# Tuning a minibinder against a Trm112 family protein

A methionine at the very start of the target chain offered its flexible, greasy side chain to the binder's helix. The target was a Trm112 family protein from Bacteroidota, and the binder was a 63-residue miniprotein.

Target sequence: MKIATIKKLCCPFDHADLQLTTISTNLEGDVLEGFLHCTTCTRLYPIVKGIPIMSPDEYREFSLEQPLLERWEKHLEGKTYKNFRLTGTAVNVIDKQ

Starting binder: DDDDEEVEEVAAEIARNIRKANGTLKYSEKGPPFFFVIKRKNKNTYVVLFVFPNGTLIIRVIQ

Folding the sequences together gives this model.
């Protein structure tokens, strides 16, 4: 998905602006993997195969996201991922709860 | 009308990407629609896009 398109999206829960982290792109610069982070509600929306995963929490599955979070660990800057939210804890990146 | 064109462009881009990935995204194979929220330039309305795994799209304007 083109970066310009991704940047027009806002948080589906509070309509706040999202911060994009790009992890991989194709040769044209389209985002293939990355994530969007709402700094208001702290929700994290992974981008998988160029698509931001902006589903309701009940349709998101941590088991599908865990391998991505492990692969992206250094981009999470030591923050804690819990309940589809990324919050500031400088020590551990992934909480299995 | 410029806002409407922008929304249609975003919707088309999202729908193309979802259809291209159909059958390869575990989130989209058997799940509900994705929903995306676009902030319009007027900033007093938002557009919600419901995009189904087959790329079918529904557009709603909200306050």
């Amino acid at each position: 998905m083109k970066i310009a398109t991704i940047k027009k999206l806002c948080c589906p829960f509070d309509h706040a602006d999202l911060q994009l982290t790009t992890i991989s792109t194709n040769l044209e610069g389209d985002v293939l993997e990355g994530f969007l982070h709402c700094t208001t509600c702290t929700r994290l929306y992974p981008i998988v195969k160029g698509i931001p995963i902006m589903s309701p929490d009940e349709y998101r599955e941590f088991s599908l996201e865990q391998p991505l979070l492990e692969r992206w660990e250094k981009h999470l800057e030591g923050k804690t991922y819990k309940n589809f939210r990324l919050t500031g804890t400088a020590v551990n990146v992934i909480d299995k709860q | 009308d410029d806002d409407d064109e922008e929304v249609e462009e975003v919707a088309a881009e999202i729908a193309r990407n979802i259809r291209k990935a159909n059958g390869t995204l575990k989130y989209s194979e058997k799940g509900p629609p994705f929903f995306f929220v676009i902030k319009r330039k007027n900033k007093n309305t938002y557009v919600v896009l419901f995009v189904f795994p087959n790329g079918t799209l529904i557009i709603r304007v909200i306050q």

The binder's helix lay along target M1, K2, T5 and K8, and the following loop covered target V48, I51, I53 and L64. Its first strand made backbone hydrogen bonds with target C10 and M54. All structures and binding outcomes here were computed, and none was checked by experiment.

## Candidate 1

E13F/F34E/K39Y was predicted to bind far worse than the start. No reliable complex emerged, so the new contacts were unknown. Binder E13 had hydrogen-bonded to the backbone of target K2, which phenylalanine's side chain cannot do, and binder F34 had rested on target I53, probably a poor neighbour for a charge.

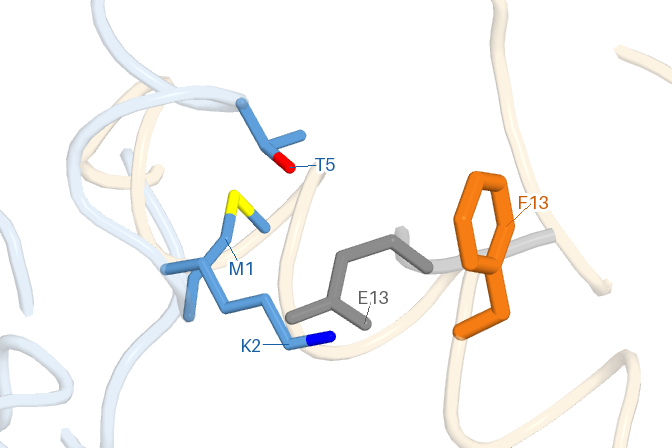
E13F laid onto the earlier pose, with the old side chain gray, the new one orange and target M1, K2 and T5 blue. In every panel, a dashed line is a polar contact in that particular model; the text follows the consensus of the predictions, so the two can differ.

## Candidate 2

With P32K, the modelled interaction got stronger. The loop proline had leaned on target Y59, which lysine only grazed. Binder Y27 gained target V48 and binder F34 gained target I51, although the backbone bond to target M54 was lost. Removing a rigid proline may have let the loop resettle. The change was kept.

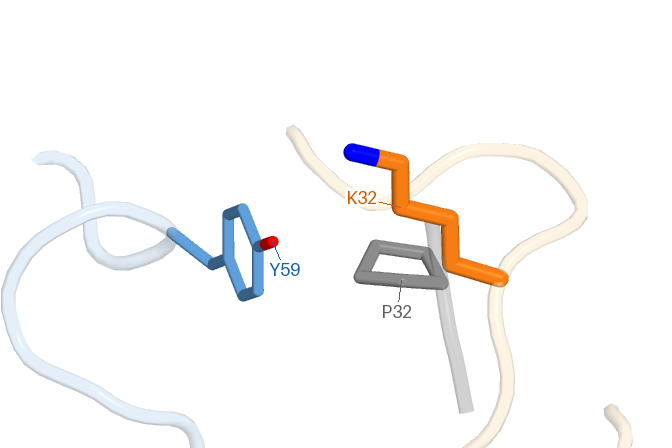
P32K beside target Y59.

## Candidate 3

The calculation disfavored I18L/A21I/K30V. In the binder's helix, L18 still met target I51 and the larger I21 reached target K49, while loop position 30 had no lasting contact in either form. Binder T24 lost its hydrogen bond to target K49, possibly through crowding.

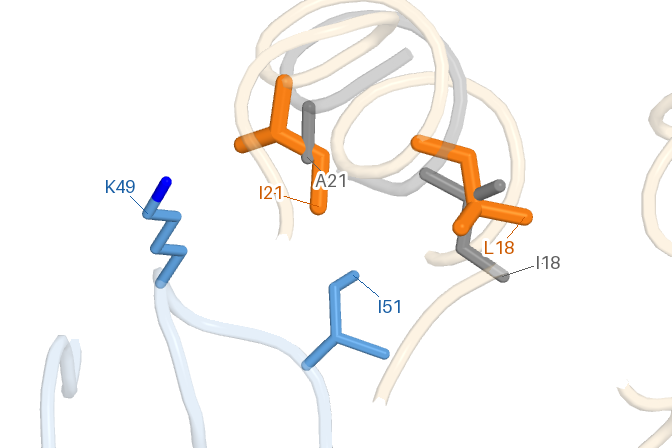
A21I and I18L near target K49 and I51.

## Candidate 4

E29K/F34Q/K39R was predicted to bind better. Binder K39 had only brushed the target, whereas arginine lay against target C10, hydrogen-bonded to the H15 backbone and formed a salt bridge with D17. Its broad, charged tip suits such a cluster of acceptors.

On the same strand, binder Q34 stayed against target I53 and added a hydrogen bond to the M54 backbone. In the loop, binder K29 bonded to the backbones of target E58 and Y59. Any of these could have helped, and all three changes were carried forward.

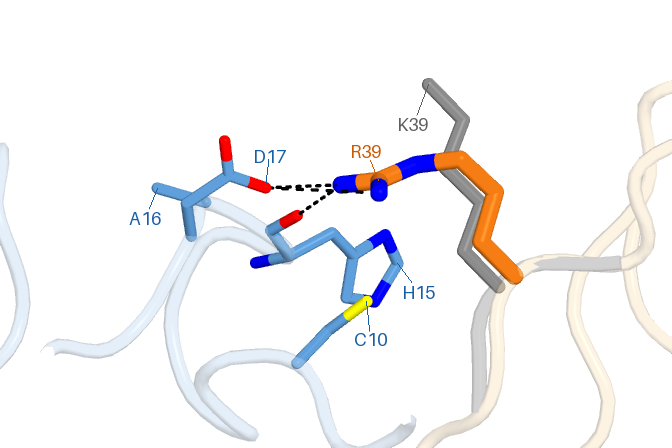
K39R with target C10, H15, A16 and D17.

## Candidate 5

E9Q/K29L/I62V weakened the modelled interaction. Leucine at binder position 29 lost the lysine's bonds to target E58 and Y59, a plausible cause. The helix change at 9 and the strand change at 62 also removed faint contacts with target K8 and H15, respectively.

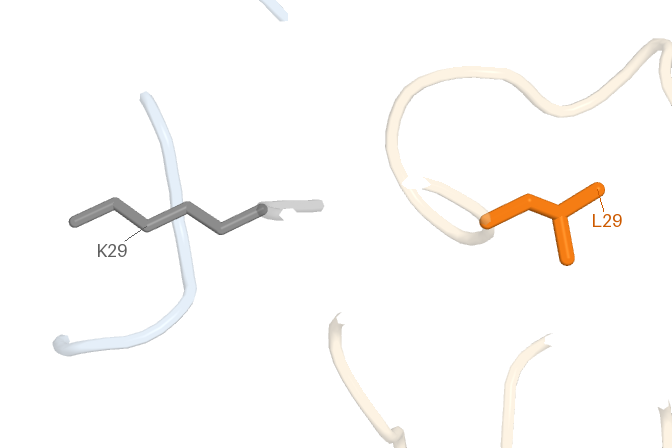
K29L, with the old binder laid onto the new pose and no target residue near enough to draw.

## Candidate 6

Y27T/F36R/Y46A was strongly disfavored by the calculation. Binder Y27 had spanned target V48, I53 and L68, but threonine reached only I53. Binder F36 had nestled among target L9, P52 and M54, whereas arginine met P12 instead. On the second strand, binder A46 lost target H15. Stripping aromatic rings from largely hydrophobic surfaces probably explained the result, though their shares could not be separated.

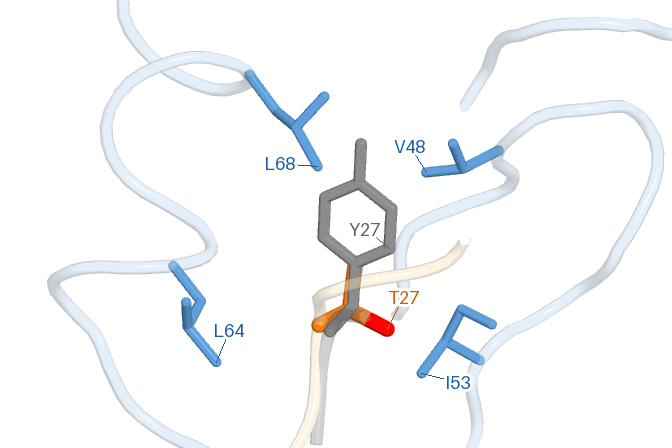
Y27T among target V48, I53, L64 and L68.

## Candidate 7

V37A alone made the design less likely to bind, by the model. Alanine preserved the strand's backbone bond to target C10 and its contact with P12, but fell short of H15. Nearby, binder Q34 lost its bond to target M54 and binder F36 left target L9. Valine's branched side chain, well suited to strands, may have helped seat this whole segment.

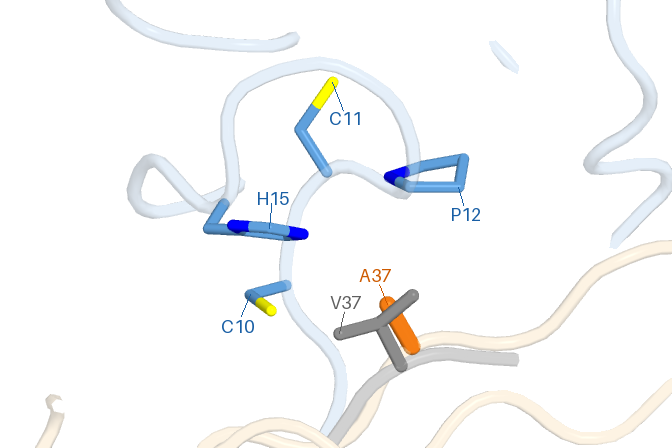
V37A beside target C10, C11, P12 and H15.

## Candidate 8

Predicted binding fell with K32L/Q34F/R39K. Binder L32 still touched target Y59, and the other changes restored starting residues. Binder F34 kept target I53 without the hydrogen bond to M54, and binder K39 gave up the links to target H15 and D17. Positive charge alone apparently could not reproduce arginine's contacts.

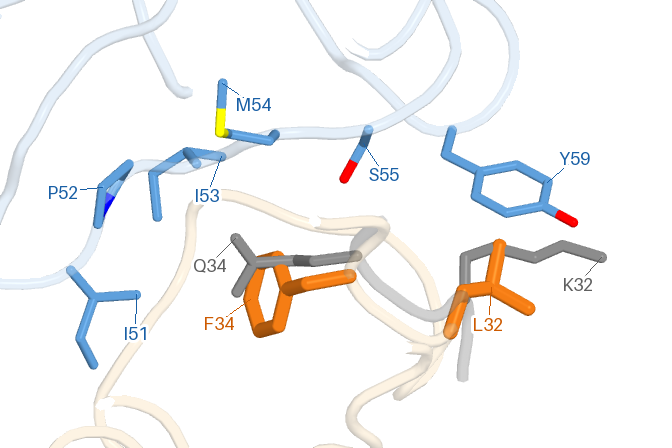
Q34F and K32L with target I51 through S55 and Y59.

## Candidate 9

By the model, V10L/F36R/I38A was far less likely to bind. The binder could not be placed with confidence. Previously, its helix residue V10 had met target T5, and its strand residue I38 had skimmed target K8 and L9. As in candidate 6, exchanging the binder's F36 ring for a charge was a suspect, but again it came with other changes.

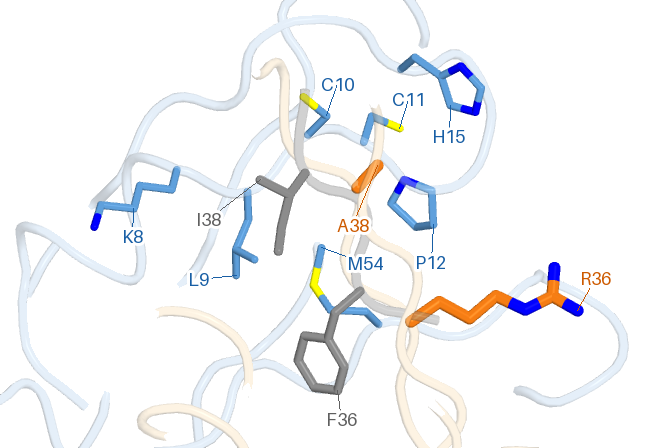
F36R and I38A laid onto the earlier pose, near target K8, L9, C10, P12 and M54.

## Candidate 10

I14V/N17W/V37Q was predicted to bind much worse. No dependable arrangement was found. Binder I14 and N17 had both touched target M1, and binder V37 had covered target C10, P12 and H15. Reshaping the helix face while making the strand more polar may have disturbed both regions.

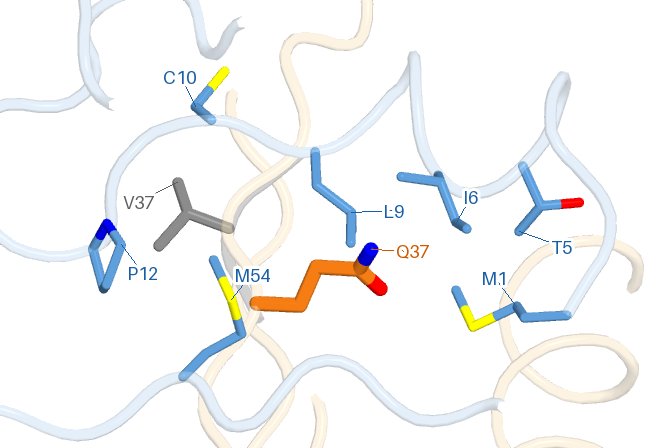
V37Q laid onto the earlier pose, with target residues including L9, C10, P12 and M54.

## Candidate 11

The modelled interaction became much weaker with N17D/F35Y/R39Y. The new helix aspartate retained the hydrogen bond to target M1. Binder Y35, however, lost the backbone bond to target M54 and moved from P56 and Y59 to I51 and I53. Binder Y39 met target K8 in place of C10, H15 and D17. Together these shifts suggested that the strand had slipped.

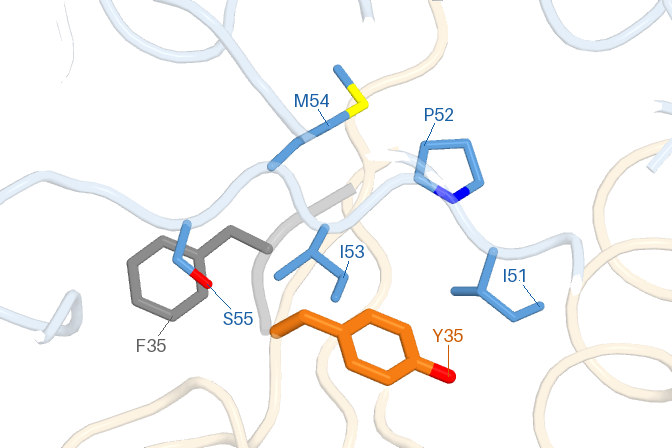
F35Y near target I51 through S55, with the old binder laid onto the new pose.

## Candidate 12

E6K/N17Q/F35Y was disfavored by the calculation. In the helix, binder K6 replaced a salt bridge to target K8 with a like-charge pairing, and binder Q17 lost target M1. Binder Y35 kept the backbone bond to target M54 this time, but left Y59. The charge reversal was one plausible cost among several.

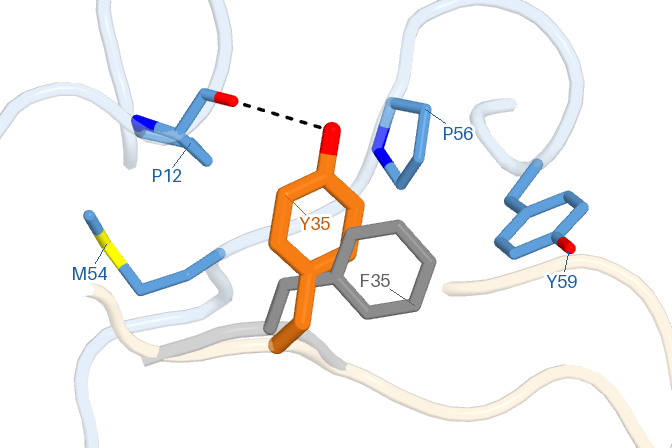
F35Y beside target P12, M54, P56 and Y59.

## Candidate 13

N17L left predicted binding about the same. Leucine maintained the helix's contacts with target M1 and I51 without asparagine's hydrogen bond to the M1 backbone. That bond was apparently dispensable, or offset by hydrophobic contact. The best design so far retained asparagine.

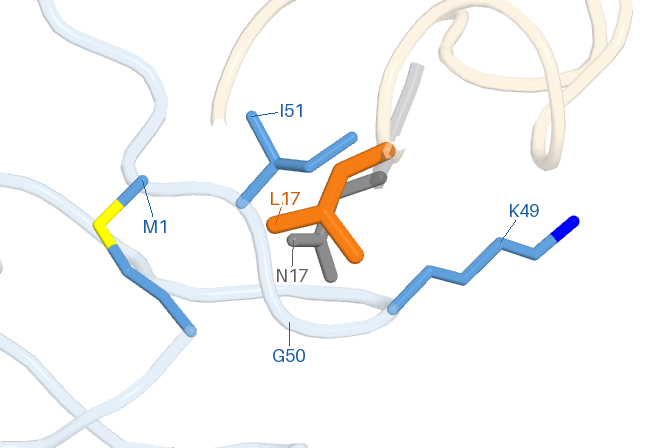
N17L with target M1, K49, G50 and I51.

## Candidate 14

The calculation was essentially indifferent to I18V. The shorter helix side chain only just reached target I51, suggesting that close contact from this position mattered little. The change was not adopted.

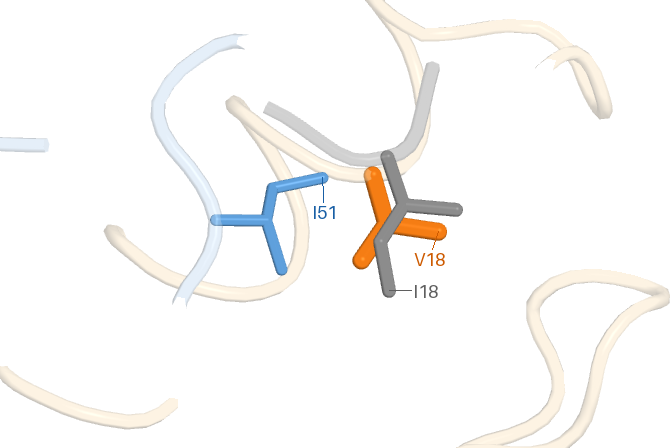
I18V opposite target I51.

## Candidate 15

I18V/T24S/V37A sharply reduced predicted binding. Binder V18 still met target I51, and loop residue S24 preserved the hydrogen bond to target K49. Binder A37 kept its backbone bond to target C10 but otherwise rested only on P12, and binder Q34 again lost its bond to target M54. V37A had been unfavorable alone, though the contacts did not clearly explain this larger drop.

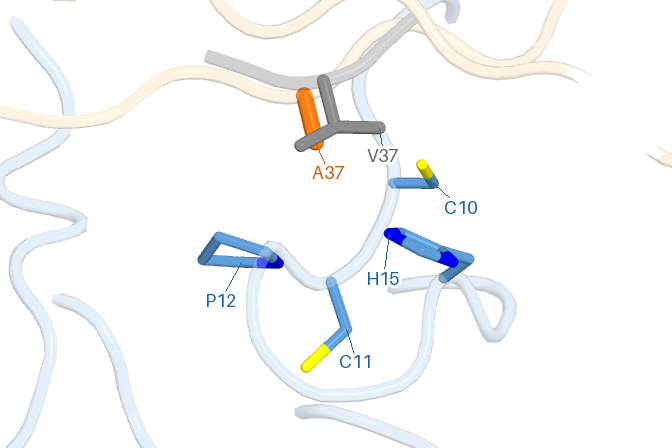
V37A against target C10, C11, P12 and H15.

## Candidate 16

K26P/S28L/F35V was favored by the calculation. In the loop, binder P26 settled against target L64, while binder L28 only brushed target I53. Binder Y27 gained a hydrogen bond to the target's L64 backbone, and binder K29 traded its backbone bonds for a salt bridge with target E61.

On the strand, binder V35 kept the bond to target M54 and the contact with P56, exchanging Y59 for P12. Proline may have steadied the loop while valine fitted the target's prolines. All three changes entered the best design so far.

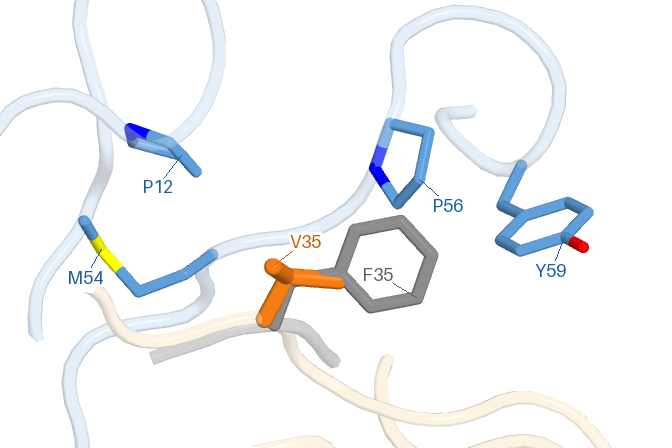
F35V with target P12, M54, P56 and Y59.

## Candidate 17

E6I/K29Y/V35L made the modelled interaction far weaker. Binder I6 still touched target K8, and binder Y29 spread across target Y59, R60 and L64, but the salt bridges to target K8 and E61 were gone. Binder L35 also lost target P12. The new surface contact seemingly could not repay those losses.

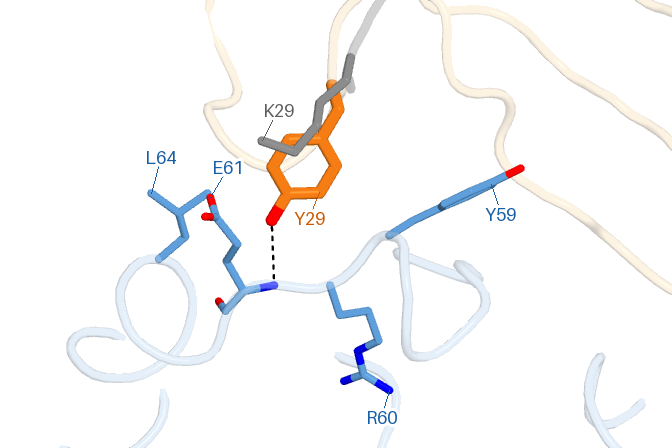
K29Y near target Y59, R60, E61 and L64.

## Candidate 18

L25I was predicted to bind far worse. Isoleucine kept this loop position's contacts with target K49 and I51 and even added V48. Among other shifts, binder P26 left target L64 and binder N17 no longer rested on target M1. Branching nearer the backbone may have strained the loop, but the contacts did not account for so large an effect.

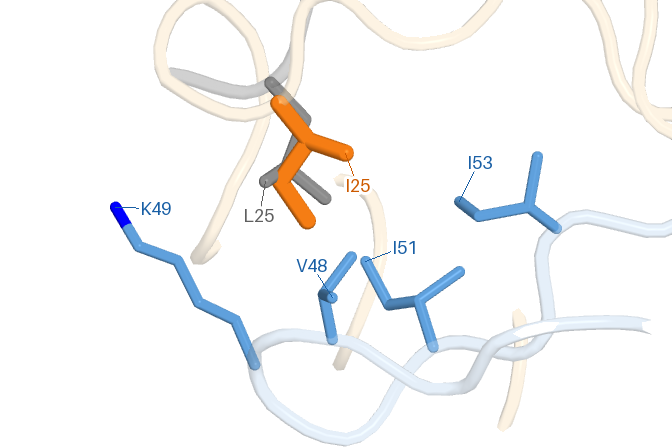
L25I among target V48, K49, I51 and I53.

## Candidate 19

The calculation heavily disfavored L28S/V35A/L57I. Binder A35 held the backbone bond to target M54 but lost P12 and P56, probably because it was too small. Binder S28 lost a faint contact with target I53, and position 57, on the binder's third strand, had no lasting target contact before or after.

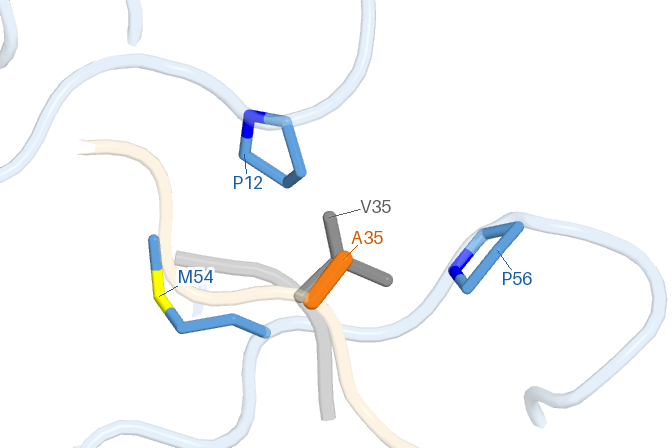
V35A beside target P12, M54 and P56.

## The final design

Candidate 16 was the best overall, carrying K26P/S28L/E29K/P32K/F34Q/F35V/K39R. It was predicted to bind far better than the start, with a confidently modelled interface.

Final binder: DDDDEEVEEVAAEIARNIRKANGTLPYLKKGKPQVFVIRRKNKNTYVVLFVFPNGTLIIRVIQ

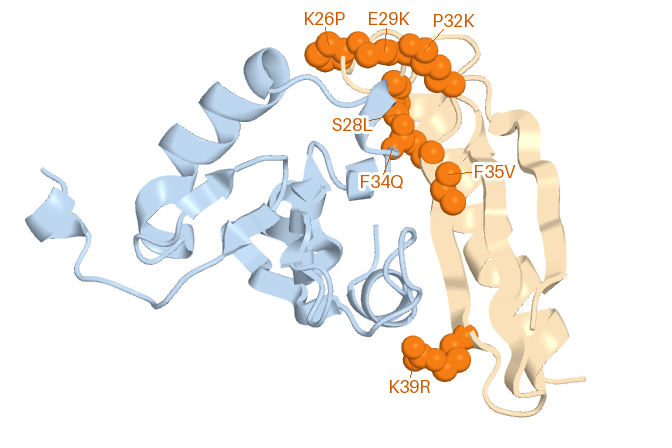
The final complex, with the target pale blue, the binder pale orange and side chains that differ from the start as orange spheres.

## What this target wants from a binder

The predictions favored a strand bonded to the backbones of target C10 and M54, with hydrophobic side chains filling the surface alongside. Binder V35 met target P12 and P56, binder F36 met target L9, P52 and M54, and binder V37 met target C10, P12 and H15. Of these, only position 37 was tested alone. Polar residues flanked them: binder Q34 bonded to target M54 and S55, and binder R39 to target H15 and D17.

In the binder's loop, the calculations favored leucine at 25, proline at 26 and tyrosine at 27 over the target's hydrophobic patch of V48, I51, I53, L64 and L68. They also favored lysine at 29, facing target E61, and lysine over proline at 32. The preferred helix kept E6 opposite target K8 and E13 beside target K2 and T5, and it tolerated N17L or I18V.

By the model, the clearest changes to avoid were L25I and V37A. Combined changes also argued, less directly, against arginine at binder position 36, against alanine, leucine or tyrosine at 35, and against giving up the salt bridges from 6, 29 and 39.